# Side-chain swaps in a nanobody against a Desulfovibrio cyclic nucleotide-binding protein

The target was a cyclic nucleotide-binding domain-containing protein from Desulfovibrio, possibly represented by a single domain. The site combined a helix and loop near the N-terminus with a largely helical stretch further along the chain.

Target sequence: MSFTELLRQNECWRSVALTKPRLFRKGHKFYDNQPEMYFLESGRVRLMALAPDGSEKSLWYLGDGSCFNETPMFMDGDKNIPSGQGEVRFFHDCSEDCYICTFTREDVHRLGMQHPELLFNLCKSYSVKVTLLSKNAVSLCMESHLTRICKFLASRIVPGSEPLRAKRDISYRDMADLLGMHRITLYKVMRQAQERGLFSFDKNSDEIFILKPDEFYKEAHL

Starting nanobody sequence: QVQLVESGGGLVQAGGSLRLSCAASGFTFSIARMAWYRQAPGKEREWVAAILLSDGSTRYADSVKGRFTISRDNAKNTVYLQMNSLKPEDTAVYYCNVRAMLPDYSAEEYWGQGTQVTVSA

The predicted pose of the binder on its target:
């Protein structure tokens, strides 16, 4: 669960987007205080947490056909959300160039009243997000660092590869953030696994070779 | 099979009018957005206008606001683009585009083959 990319969760919203998708360059940030819901026409956006000490962690990625910043559409502003100094803040940023359609709160409510299936779709995609957050919280409490790494790599296996290999599509820093560990810990655990003969990897390559597939899948609980 | 057929293109003098039609067949939509795009020689395809079939909401590119009107006839499964006060820069191939919600809440996108509009000085 430590690597999830949410694709095509909200495709029906594509059929009601009247505006031309707007280009947002890699690195653009969307904060949770915006009065708009976004539909990712194409690109890749990540959900980030910003701690009070300035450290950042990625929580998940969103791809084509998924909405984000839905919460302000249904919450009563700041009335029911505690705020204060020292809180973790959330934002989304473009991990590549993105084309994004925008819905106002009024658009979401009007369309939802006319077509309840659109709201049902948002409820379903929220349910997926809640489930993923819950599983990740359990994994952080109960799974070893090595298990989390193996689960990530298992999701990145190049189909049909011999020897079995995974292709890393994010930096080691971003991978460490996604898996809930410090980058130094990630390297330490991966080097230890390489010393055991489980992996073969080079810090300068995006390919990780899985040298003992049976042990690897057992470690990933797969 | 879903098909989109554009018609109504042709040659017209500057200041004139044309009405494009996009007839859709092979489907029934509960929710769909239909749009017109155009592409001039040597240029990228550009969005022109869009209409939501369920409630008739419309949006227009700034370059055509006040001159073009998109409309629908749900009984004929047809969308129209009324183009008035035409200018030579409106010369392009005009394409019809549909994005429709399917029963499984996914979306499908369809394109027509296009119809030529030429505006002479």
């Amino acid at each position: 669960m430590s690597f999830t990319e949410l694709l095509r969760q909200n495709e029906c919203w594509r059929s009601v987007a009247l505006t031309k998708p707007r280009l947002f360059r890699k690195g653009h940030k969307f904060y949770d205080n915006q009065p708009e819901m976004y539909f990712l026409e194409s690109g890749r956006v990540r959900l980030m947490a910003l701690a009070p000490d300035g450290s950042e962690k990625s929580l998940w990625y969103l791809g084509d056909g998924s909405c984000f910043n839905e919460t302000p559409m249904f919450m009563d502003g700041d009335k029911n959300i505690p705020s204060g100094q020292g809180e973790v803040r959330f934002f989304h940023d473009c991990s590549e160039d993105c084309y994004i359609c925008t819905f106002t709160r009024e658009d979401v409510h009007r369309l939802g009243m006319q077509h309840p299936e659109l709201l049902f779709n948002l409820c379903k995609s929220y349910s997926v997000k809640v489930t993923l957050l819950s599983k990740n919280a359990v994994s952080l409490c109960m799974e070893s660092h090595l298990t989390r790494i193996c689960k990530f790599l298992a999701s990145r296996i190049v189909p049909g590869s011999e020897p079995l290999r995974a292709k890393r599509d994010i930096s080691y820093r971003d991978m460490a953030d996604l898996l809930g560990m410090h980058r130094i810990t990630l390297y330490k655990v991966m080097r230890q696994a390489q010393e055991r003969g489980l992996f073969s990897f080079d810090k300068n390559s995006d390919e990780i070779f899985i040298l003992k597939p049976d042990e690897f899948y057992k470690e990933a609980h797969l | 099979q879903v098909q989109l057929v554009e018609s109504g293109g042709g040659l017209v003098q500057a200041g004139g009018s044309l009405r494009l039609s996009c007839a859709a067949s092979g489907f029934t939509f509960s929710i769909a957005r239909m749009a017109w795009y155009r592409q001039a020689p040597g240029k990228e395809r550009e969005w022109v206008a869009a209409i939501l079939l369920s409630d008739g909401s419309t949006r227009y590119a700034d370059s055509v606001k006040g001159r073009f009107t998109i409309s629908r006839d749900n009984a004929k499964n047809t969308v129209y683009l009324q183009m008035n006060s035409l200018k030579p820069e409106d010369t392009a191939v005009y394409y019809c585009n549909v994005r429709a919600m399917l029963p499984d809440y996914s979306a499908e996108e369809y394109w027509g083959q296009g119809t030529q509009v030429t505006v002479s000085a």

All structures and binding effects described here came from prediction, and none from laboratory measurement. Residues were numbered sequentially along each chain, without an antibody numbering scheme. Each design was compared with its parent, the best nanobody at that point.

## 1. Position 54

Swapping serine 54 to tyrosine in CDR2 gave a design that scored far below the parent. The serine had hydrogen-bonded to target His115, whereas the variant could not be placed reliably on the target. The aromatic ring probably needed more room than this position offered.

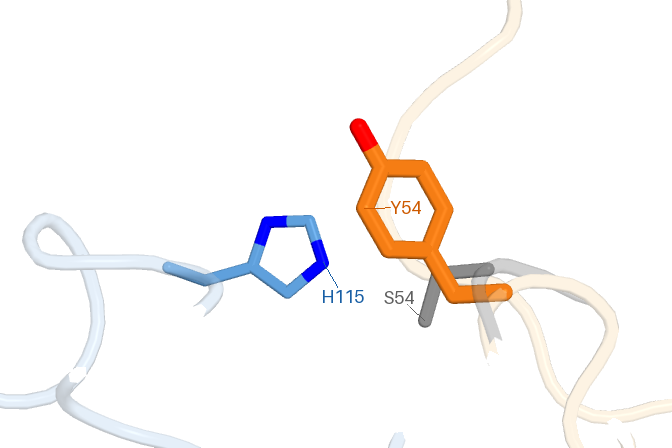
Serine 54 to tyrosine beside target His115, with the old side chain gray, the new one orange and the target blue. Throughout, dashed lines are the polar contacts of just the one model drawn; the description keeps to bonds found in a majority of the models.

## 2. Positions 57, 105 and 106

Serine 57 to alanine, tyrosine 105 to leucine and serine 106 to glycine left predicted affinity about the same, and the parent was kept. In CDR3, Leu105 preserved the backbone hydrogen bond with target Cys12 and the packing against target Glu117, while adding packing against target Cys12 and Asn121. Binder positions 57 and 106 only grazed the target before and after. Tyrosine's ring therefore appeared dispensable in this combination.

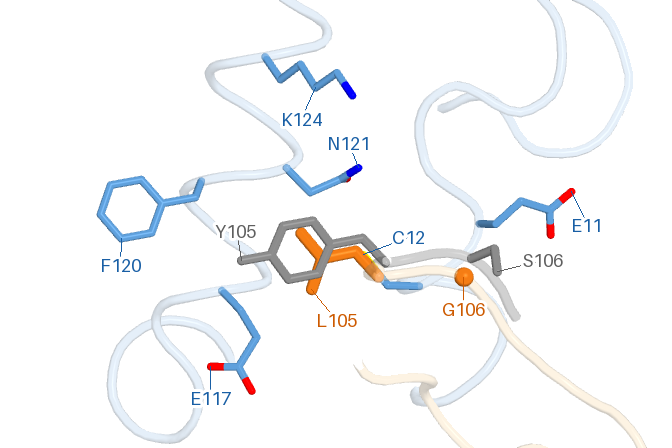
Tyrosine 105 to leucine and serine 106 to glycine near target Glu11, Cys12, Glu117 and Asn121.

## 3. Position 55

Aspartate 55 to histidine in CDR2 made a far poorer predicted binder. The aspartate had formed a salt bridge with target Arg110 and had both hydrogen-bonded to and packed against target Gln114. Histidine lacks the negative charge that pairs with arginine, which may explain why no dependable binding mode emerged.

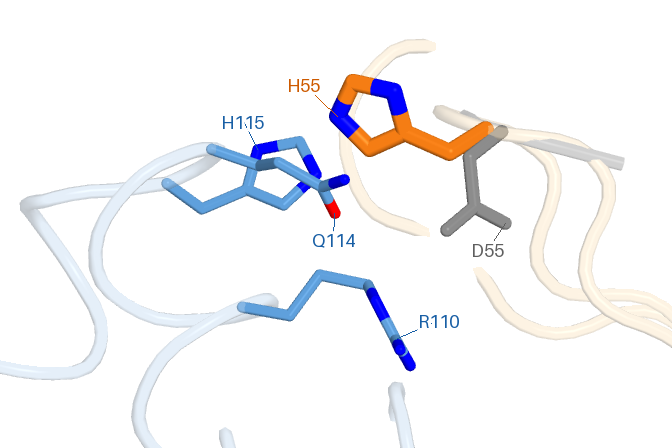
Aspartate 55 to histidine near target Arg110, Gln114 and His115.

## 4. Position 33

With arginine 33 to threonine in CDR1, the design scored level with the parent and was not adopted. The backbone hydrogen bond with target Ser15 persisted. Threonine added a side-chain hydrogen bond to that residue's backbone but lost arginine's packing against target Leu18, apparently an even trade.

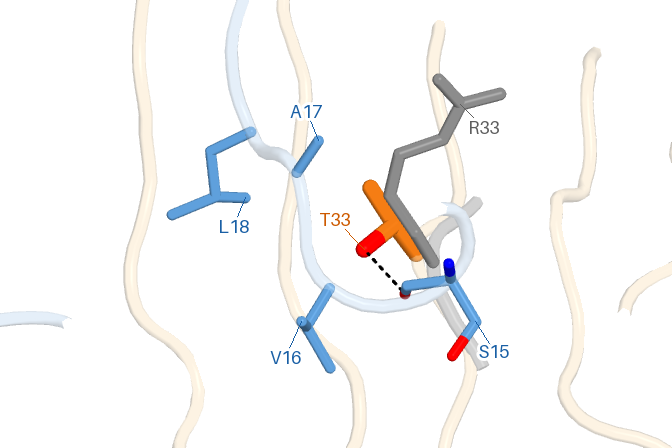
Arginine 33 to threonine alongside target Ser15 to Leu18.

## 5. Positions 31, 59 and 105

Isoleucine 31 to methionine, arginine 59 to lysine and tyrosine 105 to phenylalanine lowered predicted affinity. In CDR1, Met31 still lay against target His115 but exchanged target Glu117 for Val16 and Leu118. Binder Lys59 and Phe105 retained their predecessors' contacts. The shift at position 31 was thus a plausible cause, although it was not tested alone.

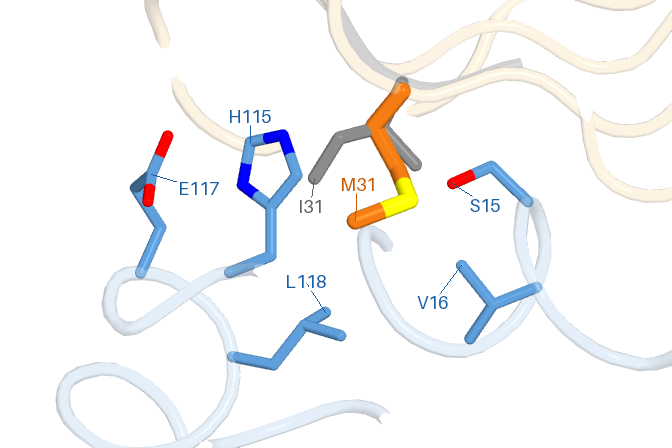
Isoleucine 31 to methionine among target Val16, His115, Glu117 and Leu118.

## 6. Position 99

Arginine 99 to phenylalanine in CDR3 gave a better predicted binder, which became the parent. The arginine had formed a salt bridge with target Glu41, but had also pressed its positive charge close to target Arg14. Phenylalanine kept the packing against that arginine using a neutral ring. Relief of the repulsion probably outweighed the lost salt bridge.

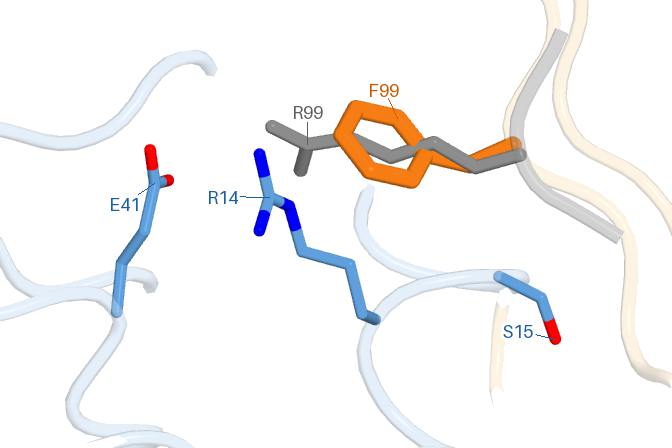
Arginine 99 to phenylalanine near target Arg14, Ser15 and Glu41.

## 7. Positions 33, 100 and 107

Predicted affinity was higher after arginine 33 to threonine, alanine 100 to threonine and alanine 107 to serine, and all three swaps were carried forward. Binder Thr33 added a hydrogen bond to the backbone of target Ser15 and kept packing against target Leu18, though no longer against Ala17.

In CDR3, both alanines had only brushed the target. Now Ser107 hydrogen-bonded to target Ser15, as did the backbones of Thr100 and the unchanged Met101. This network around one small polar residue likely explained the gain. No single swap could be credited, and Thr33 alone had been neutral in the earlier parent.

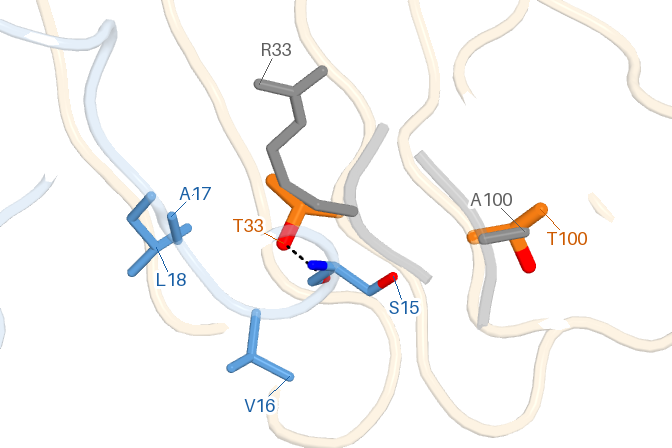
Arginine 33 to threonine and alanine 100 to threonine beside target Ser15 to Leu18.

## 8. Positions 52, 57 and 59

Leucine 52 to isoleucine, serine 57 to asparagine and arginine 59 to histidine, all in CDR2, scored far below the new parent. Ile52 kept target Leu18 but lost Val16, His59 moved from target Leu18 to Thr19, and Asn57 remained peripheral. Binder Asp55 also lost its contacts with target Gln114, and binder Thr100 its bond to target Ser15, suggesting that altered packing had disturbed the wider interface.

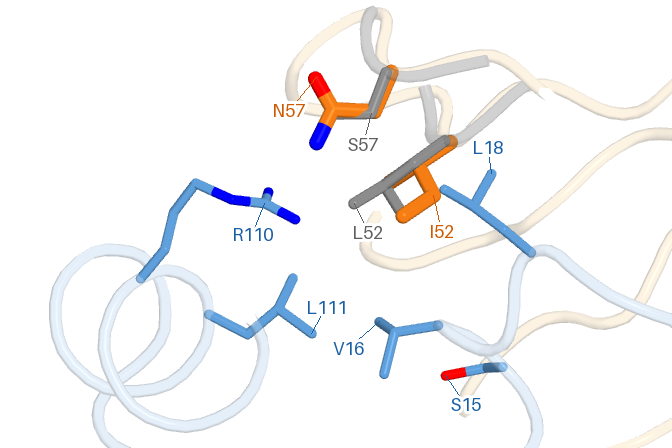
Leucine 52 to isoleucine and serine 57 to asparagine near target Val16, Leu18 and Arg110.

## 9. Positions 55, 59 and 101

Combining aspartate 55 to serine, arginine 59 to tryptophan and methionine 101 to tryptophan produced a much poorer predicted binder. Its placement was uncertain, whereas the original residues had engaged target Arg110, Gln114, Leu18, Cys12 and Ser15. Either the lost charge or the added bulk could have been responsible.

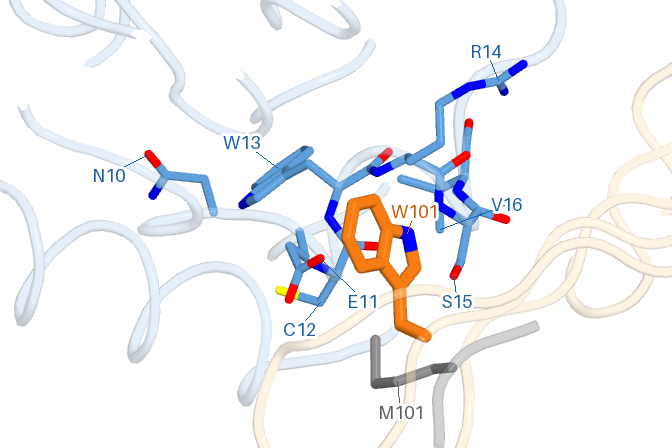
Methionine 101 to tryptophan, overlaid on the parent's pose, near target Cys12 to Ser15.

## 10. Positions 99, 105 and 107

Phenylalanine 99 to leucine, tyrosine 105 to lysine and serine 107 to phenylalanine sharply lowered predicted affinity. Binder Leu99 and Phe107 both rested against target Arg14, while Lys105 kept its backbone bond with target Cys12 but stopped packing against target Glu117. The hydrogen bonds from binder positions 100, 101 and 107 to target Ser15 disappeared, a loss that the new packing apparently could not offset.

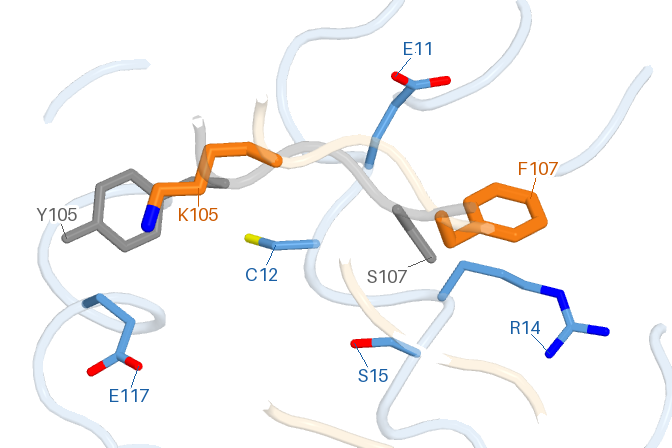
Serine 107 to phenylalanine and tyrosine 105 to lysine near target Cys12, Arg14, Ser15 and Glu117.

## 11. Positions 30, 32 and 101

The design with serine 30 to asparagine, alanine 32 to phenylalanine and methionine 101 to phenylalanine scored far below the parent. No trustworthy complex was obtained. Binder Ser30 had made no consistent contact, but Ala32 had skimmed target Ser15 and Met101 had engaged target Cys12 and Ser15. The new rings may have crowded that helix.

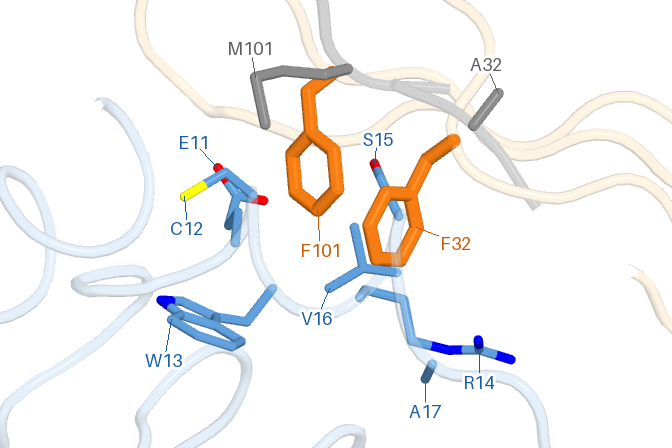
Methionine 101 and alanine 32, each swapped to phenylalanine and overlaid on the parent's pose, near target Cys12 and Ser15.

## 12. Position 57

Serine 57 to threonine made no appreciable difference to predicted affinity, so the parent stayed. Threonine turned a glancing contact with target Leu18 into packing, and the binder's framework Trp47 gained packing against target Thr19. These extra contacts brought no evident benefit.

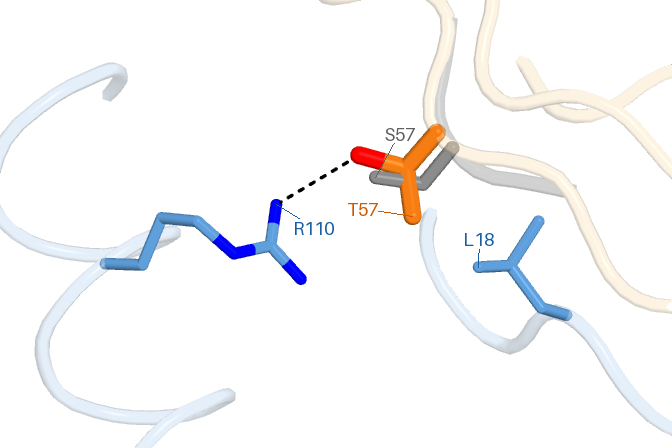
Serine 57 to threonine near target Leu18 and Arg110.

## 13. Positions 33, 57 and 99

Threonine 33 to asparagine, serine 57 to threonine and phenylalanine 99 to arginine yielded far lower predicted affinity. Binder Arg99 regained the salt bridge with target Glu41, along with the like-charge approach to target Arg14. Binder Asn33 bonded to the backbone of target Ala17 instead of Ser15, and binder Thr100 and Ser107 also lost their bonds to that serine. Since Thr57 alone had been neutral, the other two swaps were the likelier causes.

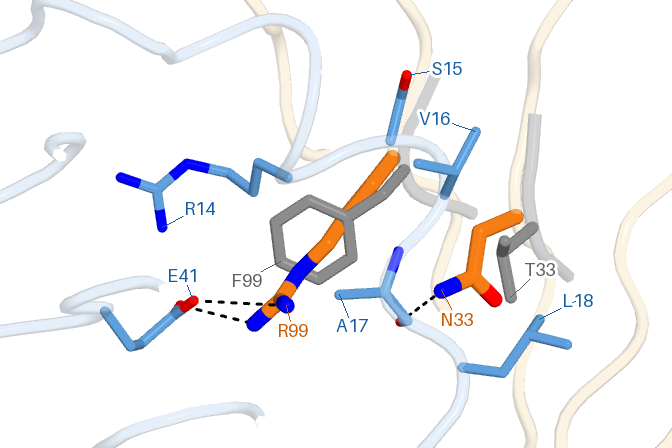
Threonine 33 to asparagine and phenylalanine 99 to arginine near target Arg14, Ser15, Ala17 and Glu41.

## 14. Position 33

On its own, threonine 33 to tryptophan made a far poorer predicted binder. Threonine had bonded to target Ser15 and packed against target Leu18, but the variant found no convincing orientation. Because the long, flexible arginine had been tolerated here, rigid bulk seemed the likely problem.

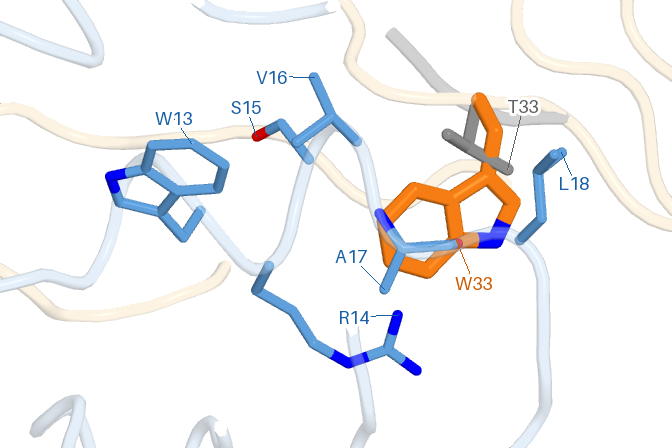
Threonine 33 to tryptophan, overlaid on the parent's pose, beside target Ser15 to Leu18.

## 15. Positions 30, 57 and 99

Serine 30 to proline, serine 57 to glycine and phenylalanine 99 to glycine together scored far below the parent. The complex could not be modelled with confidence. The serines had made little or no contact, whereas glycine at position 99 removed the ring that had lain against target Arg14. Proline and glycine may also have altered the loops' shape or flexibility.

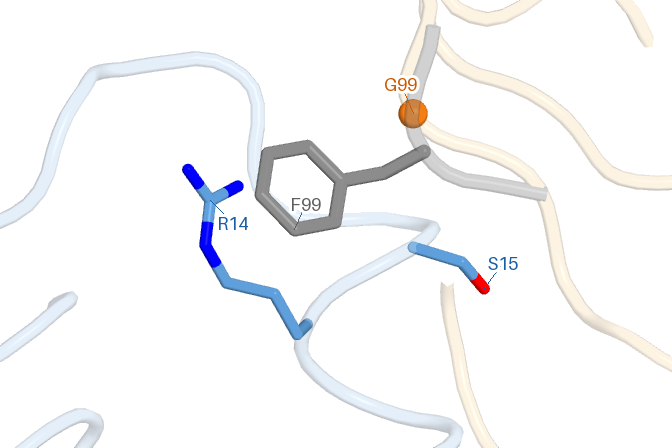
Phenylalanine 99 to glycine near target Arg14 and Ser15.

## 16. Positions 30, 55 and 59

After serine 30 to leucine, aspartate 55 to glutamate and arginine 59 to tyrosine, predicted affinity was much lower. Binder Glu55 kept the salt bridge with target Arg110 but lost target Gln114. Binder Tyr59 packed against target Thr19 instead of Leu18, and Leu30 made no lasting contact. Side-chain length may matter alongside charge at position 55, although the swaps were not separated.

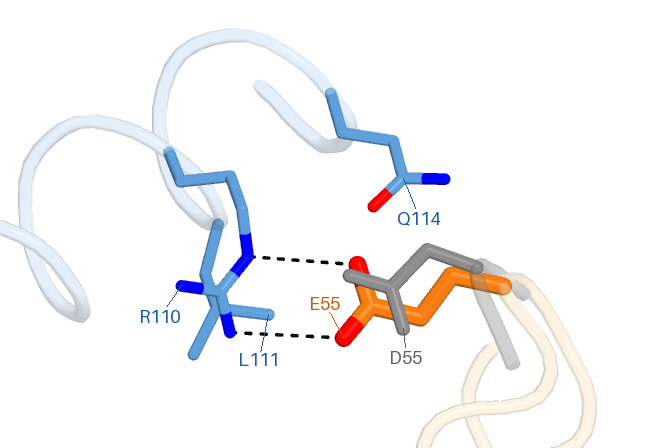
Aspartate 55 to glutamate near target Arg110, Leu111 and Gln114.

## The final design and the target's preferences

Design 7 was the best overall, carrying arginine 33 to threonine, arginine 99 to phenylalanine, alanine 100 to threonine and alanine 107 to serine. It scored far above the starting nanobody, and its interface was predicted with moderate confidence.

Final nanobody sequence: QVQLVESGGGLVQAGGSLRLSCAASGFTFSIATMAWYRQAPGKEREWVAAILLSDGSTRYADSVKGRFTISRDNAKNTVYLQMNSLKPEDTAVYYCNVFTMLPDYSSEEYWGQGTQVTVSA

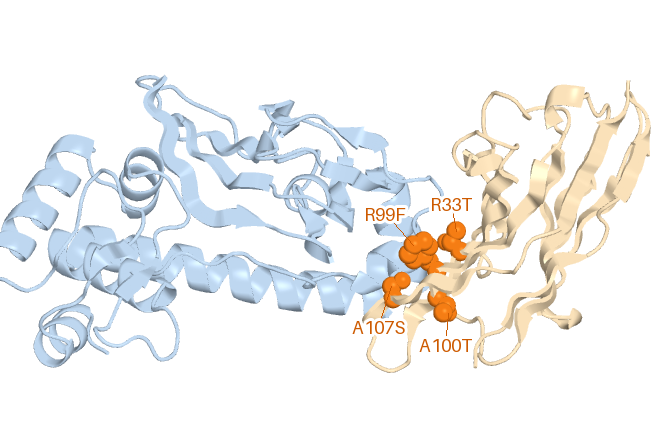
The final complex, with the target pale blue, the nanobody pale orange and the side chains changed from the start as orange spheres.

The predictions favored a neutral packing residue, phenylalanine, at binder position 99 against target Arg14. They also favored small polar residues together at positions 33, 100 and 107, where side chains and backbone hydrogen-bonded to target Ser15. In CDR2, they preferred the small Ser54 facing target His115 and the short, acidic Asp55 facing target Arg110 and Gln114. Supporting packing came from binder Ala50, Leu52 and Arg59 around target Leu18, and from binder Ile31, Met101 and Tyr105 across target Cys12, His115 and Glu117.

The predictions argued against positive charge at position 99, large rings at positions 33 and 54, and combinations that dismantled the hydrogen bonds to target Ser15 or Gln114.